# Nanobody substitutions against a YlxR family protein

The target is a YlxR family protein from unclassified Eggerthella.

Target sequence: MEKRTKQRTCIECRKACQKGELIRIVRTPDGQVEYDPSGKANGRGAYLCSLACLEKALQTHKLDKALRMKVNEEDNERIAQEVMSAVLD

Starting nanobody, numbered sequentially along the chain: QVQLQESGGGLVQAGGSLRLSCAASAANFSIFLMGWYRQAPGKERAAAAAASDGGYTLAADSVKGRFTISRDNAKNTVYLQMNSLKPEDTAVYYCAAFVLGRLGERYWGQGTQVTVSS

This is the structural model for those sequences.
Amino acid sequence: MEKRTKQRTCIECRKACQKGELIRIVRTPDGQVEYDPSGKANGRGAYLCSLACLEKALQTHKLDKALRMKVNEEDNERIAQEVMSAVLD
Amino acid sequence: QVQLQESGGGLVQAGGSLRLSCAASAANFSIFLMGWYRQAPGKERAAAAAASDGGYTLAADSVKGRFTISRDNAKNTVYLQMNSLKPEDTAVYYCAAFVLGRLGERYWGQGTQVTVSS
């Protein structure tokens, strides 16, 4: 019997994907917004299936509702750069 | 399937500038993170700059303030404006395209030589 992998829905395109295939953005307990490459950071998470979905969600402020916080443009820039840096490495 | 063609390399004196171009043959250019890597003699290939479809950019610390990446999605082209060039910028510069994901596809150009003389 194979173990089931948890699925999550992309907040932008609404497609369900396996959790390990998604970009996780987390609101940490101290109220910061961060890219979570491990998928295990404490806090409320939002999931995106691709960089394209992430960018659209940042530009249309979908993270604000998903994380129940204000995500400003400085946060957007940092989040995008963190995800981009991980892709480049 | 993506093919990448770099151009604009050459010989330039220290303090000078060059503009690299990379034309991409891709059906959907907007799904790619586009980047410039460089490989100096005796060194490993390293990222210099990257640009997302939505206009977010990243540059290595060694080139911040001197190199500017931009992209023209209508032309399927990404550019690297290199200013204040130094001899240590001498390298083969590669255009790269990445689809986001842990096992995402990476596509490379053949490279263009940039040589900065003192």

All structures and changes in binding described here come from computation, not measurement.

## D53R, L58D, F98R and L100V

In the binder's CDR2, D53 lies near the like-charged target E55, and L58 packs against target Q81, M84 and S85. In CDR3, F98 touches target V87 and L88, and L100 touches target I23, L51, V83 and V87.

Replacing all four gives a far poorer predicted binder than the start, with no reliable pose. Putting charges at two hydrophobic contacts may be costly, but no substitution is isolated.

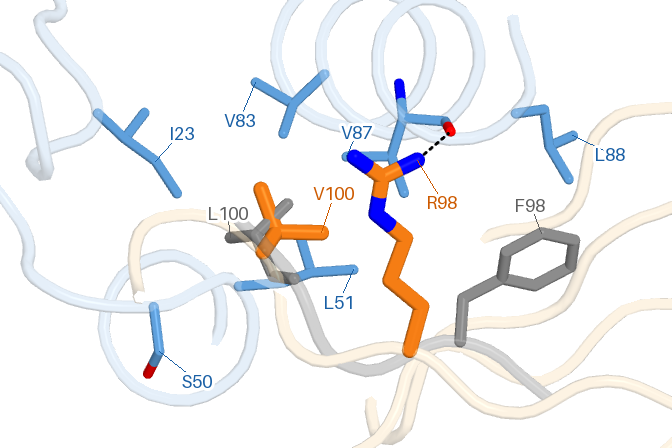
L100V and F98R near target I23, L51, V83, V87 and L88, with old side chains gray, new ones orange and target residues blue. These views use one predicted model apiece and draw its polar contacts as dashes; the description keeps to bonds found in a majority of the models.

## L33I, A51Y, Y56W and L58R

Binder L33, in CDR1, contacts target L51, M84, V87 and L88, while binder A51 grazes M84. Binder Y56 rests on target E55, L58, E77 and A80, and binder L58 on target Q81, M84 and S85.

This design ranks lower than the start. Binder I33 keeps only target L51 and V87, and Y51 makes no lasting contact. Binder W56 and R58 form new hydrogen bonds, but framework Y37 loses both its packing and its hydrogen bond with target L88. That loss may outweigh the gains.

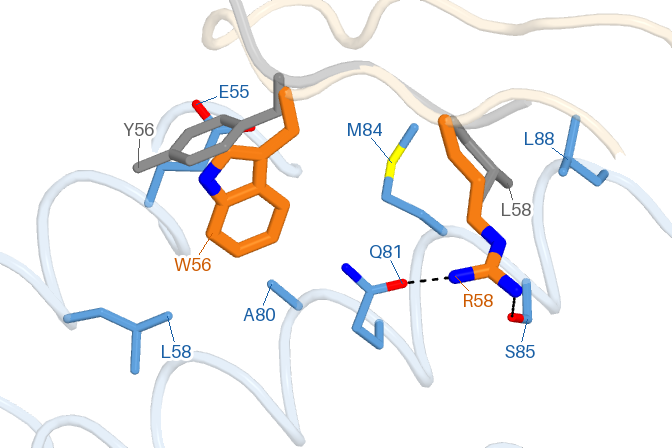
Y56W and L58R beside target E55, L58, A80, Q81, M84, S85 and L88.

## F29V

Binder F29 lies in CDR1 and has no persistent contact with the target. Valine here is expected to enhance affinity, and the design becomes the running best.

V29 makes no steady contact either, so the effect is probably indirect. Nearby binder F32 now packs on target L51 and V87, and binder D53 is no longer close to target E55, although binder L100 loses target I23 and V87. The smaller residue may let CDR1 settle differently.

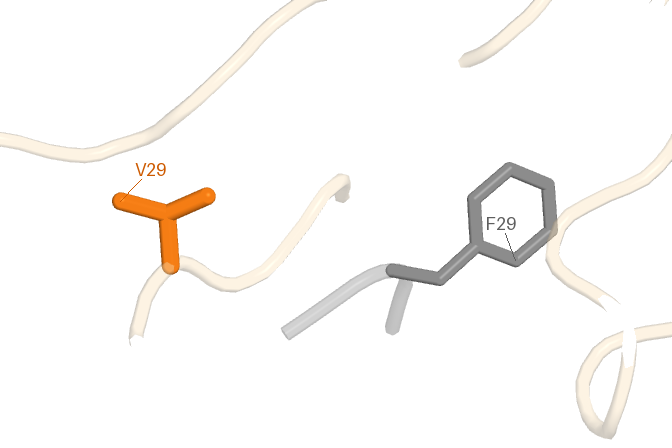
F29V, with no target residue near enough to be drawn.

## L33G

Binder L33 sits against the hydrophobic patch formed by target L51, M84, V87 and L88. With glycine in its place, the design scores far below the running best.

G33 has no steady contact, and binder G54 loses its backbone hydrogen bond to target Q59. Removing the side chain probably leaves a hole that new contacts with target L88, from binder L58 and R106, cannot offset.

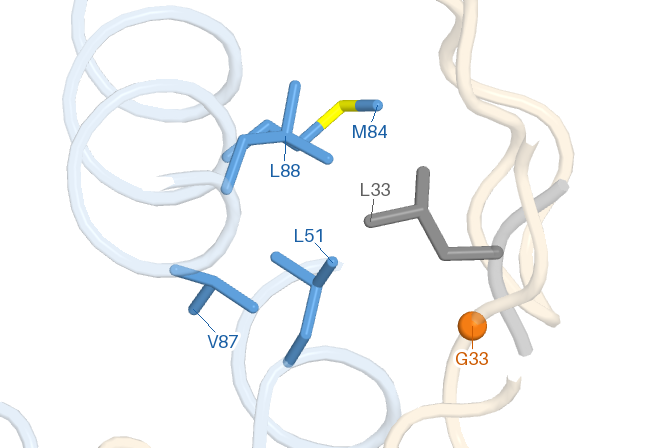
L33G facing target L51, M84, V87 and L88.

## S52R

Binder S52, in CDR2, hydrogen-bonds to target E55. Arginine at this position is predicted to reduce affinity sharply.

No dependable pose emerges. Although arginine could pair with glutamate in principle, the site may have room only for a small hydrogen-bond donor.

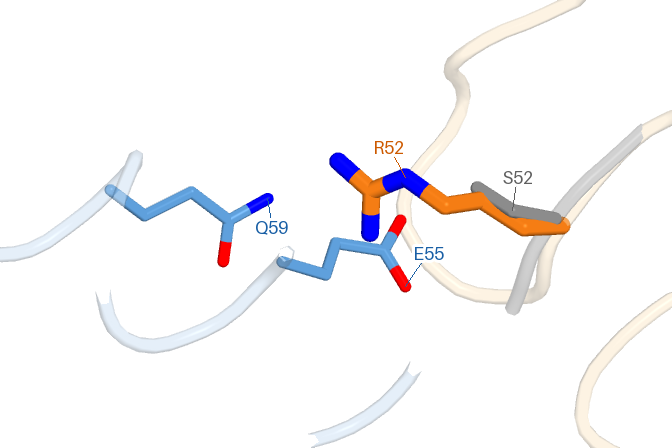
S52R overlaid on the earlier pose, near target E55 and Q59.

## S52E, D53R, T57S and L58I

All four positions are in CDR2. Binder S52 bonds to target E55, which D53 only brushes. The backbone of binder T57 bonds to target Q81, and binder L58 covers target Q81, M84 and S85.

The combination ranks far lower. Binder E52 and I58 pack only on target M84, S57 grazes it, and R53 has no stable contact. The hydrogen bonds from positions 52, 54 and 57 to target E55, Q59 and Q81 disappear, suggesting that the loop has lost its anchors.

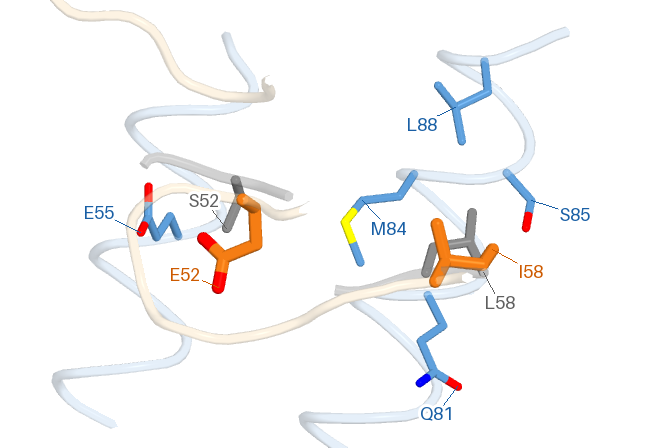
L58I and S52E with target E55, Q81, M84, S85 and L88.

## F32I, L33I, S52Y and Y56M

Binder F32 and L33 share the hydrophobic patch around target L51 and V87. Binder S52 bonds to target E55, and binder Y56 lies across target E55, L58, E77 and A80.

This design underperforms badly in silico, and its pose is uncertain. Reshaping the CDR1 packing while crowding position 52 could explain this, though the effects cannot be separated.

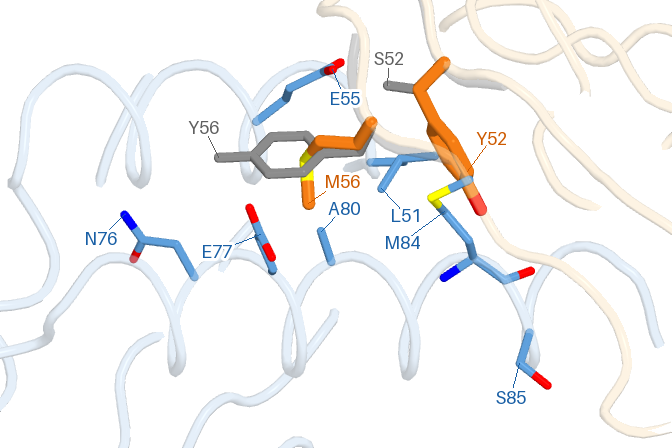
Y56M and S52Y overlaid on the earlier pose, near target L51, E55, E77, A80 and M84.

## R106V

Binder R106, in CDR3, hydrogen-bonds to the backbone of target V87. The valine variant ranks about level with the running best and is not kept.

V106 has no lasting contact. The lost bond appears to be worth little, perhaps because water can replace it near the end of the target chain.

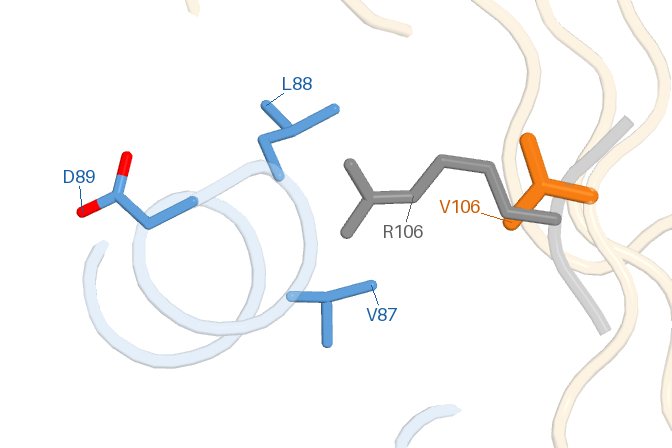
R106V near target V87, L88 and D89.

## L58V

Binder L58 packs along a target helix at Q81, M84 and S85. Shortening it to valine leaves predicted affinity essentially unchanged, and leucine stays.

Binder V58 still touches target Q81 and M84 but no longer reaches S85. A compact aliphatic side chain seems sufficient.

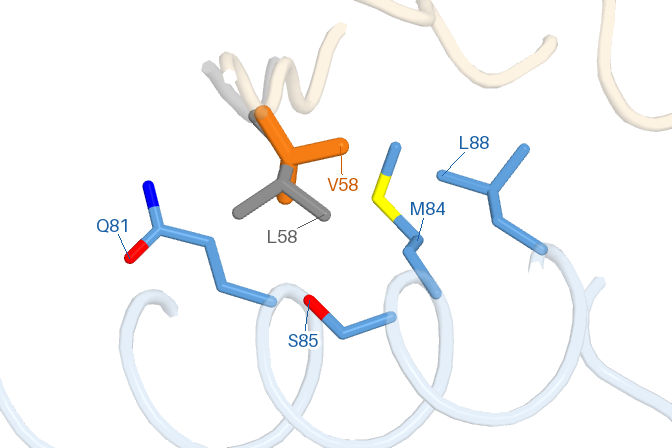
L58V against target Q81, M84, S85 and L88.

## N28T, V29S, L103D and E105K

None of these binder residues, two in CDR1 and two in CDR3, contacts the target consistently. The design scores about the same as the running best, which remains in place.

The new residues also stay clear of the target, which probably explains the tolerance even for changes in charge. Position 29 does not seem to need valine specifically.

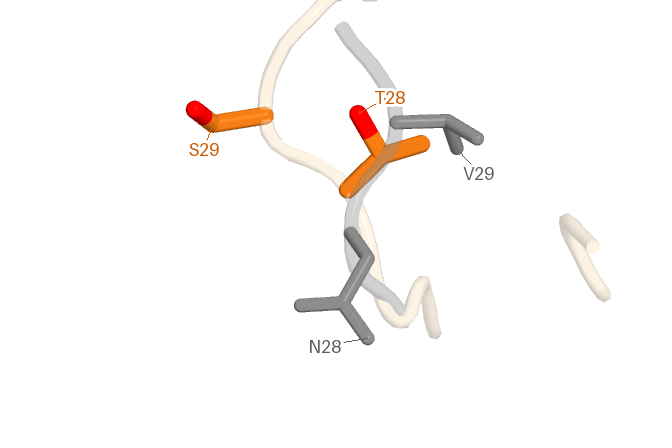
N28T and V29S, with no target residue within drawing distance.

## L58Y

Here binder L58, which meets target Q81, M84 and S85, becomes a larger, aromatic residue. The result is a poorer predicted binder.

Y58 keeps target M84 and S85 but trades Q81 for L88, and binder D53 again approaches the like-charged target E55. Since valine is tolerated, the ring's bulk may be nudging CDR2 out of place.

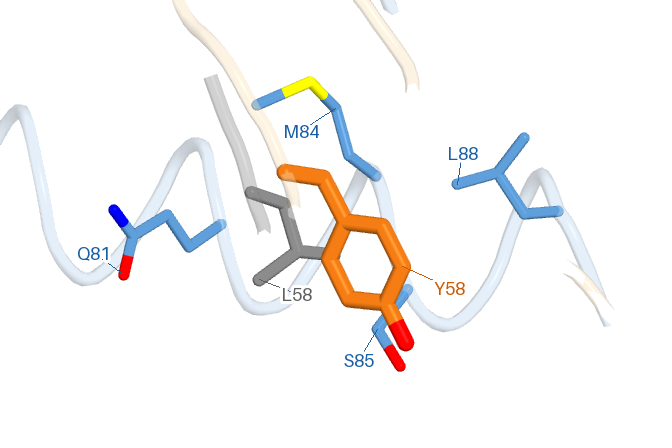
L58Y alongside target Q81, M84, S85 and L88.

## G54N

Binder G54 uses its backbone to hydrogen-bond with target E55 and Q59. Asparagine here scores below the running best.

N54 still bonds to both residues and also packs against them, so the drop is not for lack of contacts. Binder D53, however, moves close to target E55. Glycine may allow a backbone shape that keeps those two acids apart.

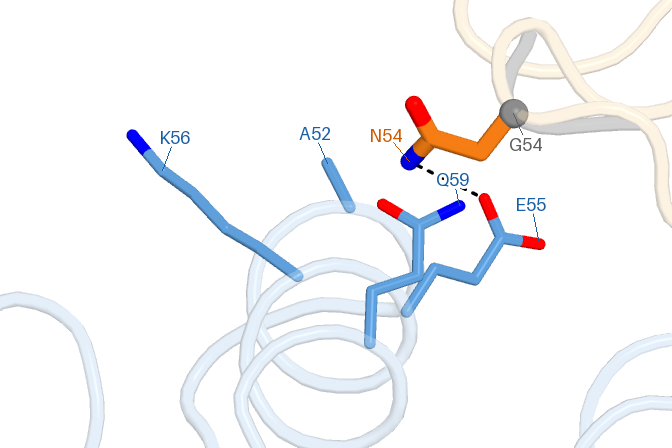
G54N near target A52, E55, K56 and Q59.

## A51S, D53R, G55N and Y56W

Binder A51 and D53 lightly touch target M84 and E55, respectively, and binder G55 has no steady contact. Binder Y56 packs on target E55, L58, E77 and A80.

Together the substitutions are expected to reduce affinity greatly. The new residues keep much the same contacts, while binder G54 loses its bond to target Q59. Replacing the adjacent glycine might strain the turn, but the contacts explain little of so large a drop.

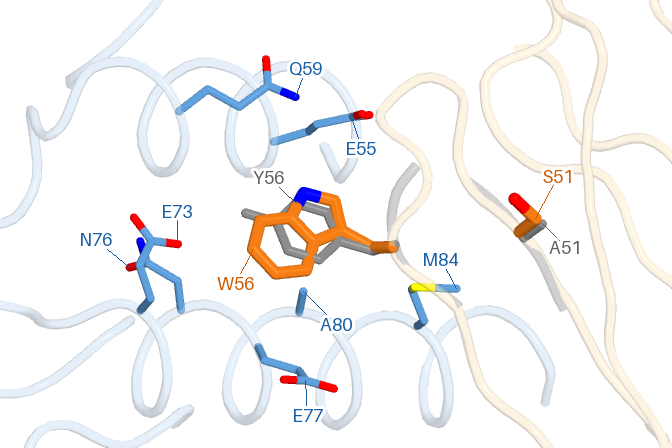
Y56W and A51S with target E55, Q59, E77, A80 and M84.

## D53G, G55E, Y56W and F98Y

Binder D53 skims target E55, and binder G55 makes no regular contact. Binder Y56 lies on target E55, L58, E77 and A80, and binder F98 on target V87 and L88.

The design ranks far below the running best and yields no trustworthy pose. Like the preceding design, it replaces binder G55 and enlarges Y56, so either could contribute. It also adds an acid to a loop facing target glutamates.

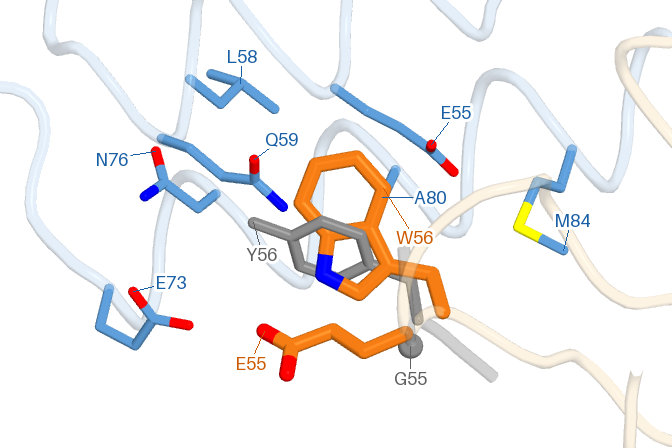
Y56W and G55E near target E55, L58, Q59, A80 and M84.

## S52T, G54F, Y56F and F98N

Binder S52 and G54 supply hydrogen bonds to target E55, and G54 also bonds to target Q59. Binder Y56 packs between target E55 and A80, while binder F98 covers target V87 and L88.

Predicted binding is far weaker, and the complex cannot be placed with confidence. Bulk in the CDR2 turn and a polar residue on the hydrophobic patch are both plausible causes.

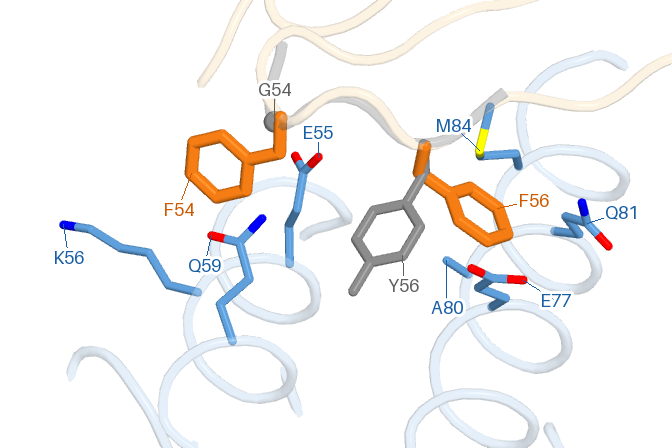
Y56F and G54F overlaid on the earlier pose, near target E55, Q59, E77 and A80.

## D53L, L103G, G104I and E105K

Binder D53 makes only glancing contact with target E55. In CDR3, binder L103, G104 and E105 have no sustained contact.

This design outperforms the running best in silico and replaces it, so all four substitutions carry forward with F29V. Binder I104 now packs on target V87, while R106 loses its bond to that residue's backbone. Binder L53 still only grazes target E55, and G103 and K105 stay clear. Added hydrophobic packing and removal of an acid near target E55 may both help, but neither is tested alone.

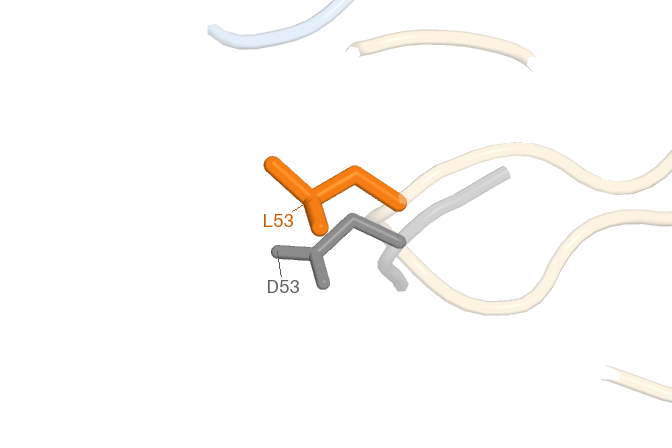
D53L, with no target residue close enough to appear.

## A51V, Y56R, T57S and F98M

Binder A51 brushes target M84, and binder Y56 rests on target E55, L58, E77 and A80. The backbone of binder T57 bonds to target Q81, and binder F98 packs on target V87 and L88.

The design scores far below the running best. Binder R56 forms salt bridges with target E55 and E77, and S57 keeps the backbone bond. However, V51 has no steady contact, M98 only skims its partners, and binder L33 and G54 lose target M84 and Q59, respectively. Exposed salt bridges probably cannot repay these losses.

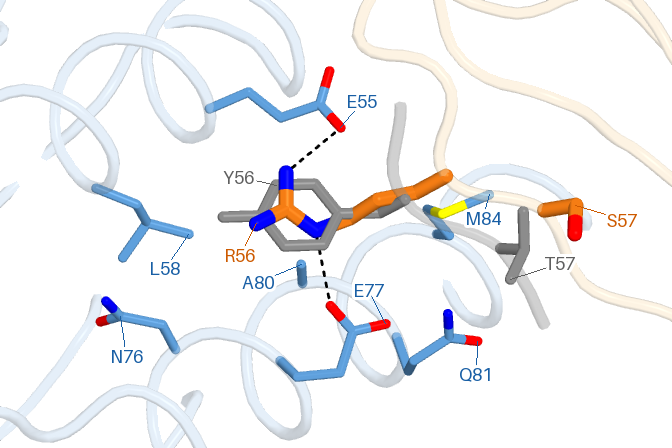
Y56R and T57S among target E55, L58, E77, A80, Q81 and M84.

## F98Y

Binder F98 lays its ring on target V87 and L88. Tyrosine makes no appreciable difference to the ranking, and phenylalanine is retained.

Y98 packs on the same pair, suggesting that the ring does the work and the hydroxyl is simply accommodated. F98Y is therefore an unlikely cause of the earlier drop alongside D53G, G55E and Y56W.

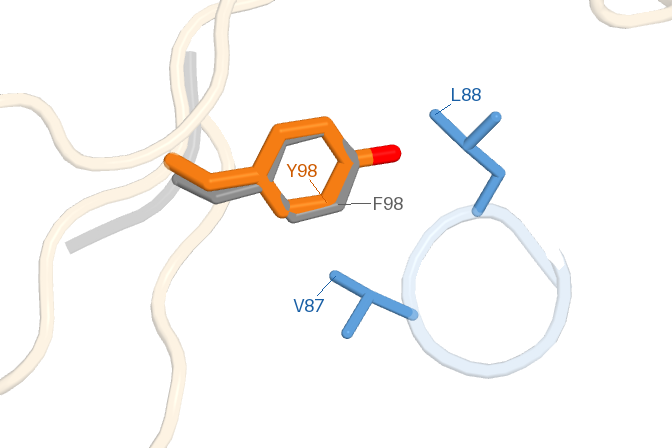
F98Y against target V87 and L88.

## What the predictions favor

The best design overall carries F29V, D53L, L103G, G104I and E105K. It ranks far higher than the start, and its modelled interface is confident.

Final sequence: QVQLQESGGGLVQAGGSLRLSCAASAANVSIFLMGWYRQAPGKERAAAAAASLGGYTLAADSVKGRFTISRDNAKNTVYLQMNSLKPEDTAVYYCAAFVLGRGIKRYWGQGTQVTVSS

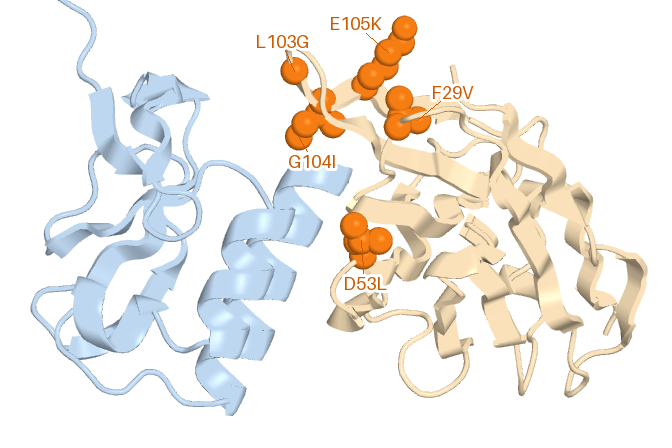
The whole final complex, with the target pale blue, the binder pale orange and side chains that differ from the start as orange spheres.

The predictions favor hydrophobic coverage of target L51, M84, V87 and L88. Binder F32, L33, F98 and I104 provide it, with Y37, A47 and A50 gathered around target L88 and Y37 also bonding to its backbone. Position 33 appears to need a substantial nonpolar side chain, and position 98 accepts phenylalanine or tyrosine.

In CDR2, they favor a small serine at 52 and glycine at 54, placed to hydrogen-bond with target E55 and Q59. Binder Y56 supplies a ring against target E55, L58, E77 and A80, and the T57 backbone bonds to target Q81. Position 58 suits leucine or valine against target Q81 and M84. Outside these contacts, a residue smaller than phenylalanine is favored at 29, and R106 seems dispensable.

The changes to avoid are removing the side chain at 33, enlarging 52 or 54, and placing tyrosine at 58. Arginines in CDR2 also warrant caution. Despite the nearby target glutamates, every design that adds one is a poorer predicted binder, though only S52R is tested alone.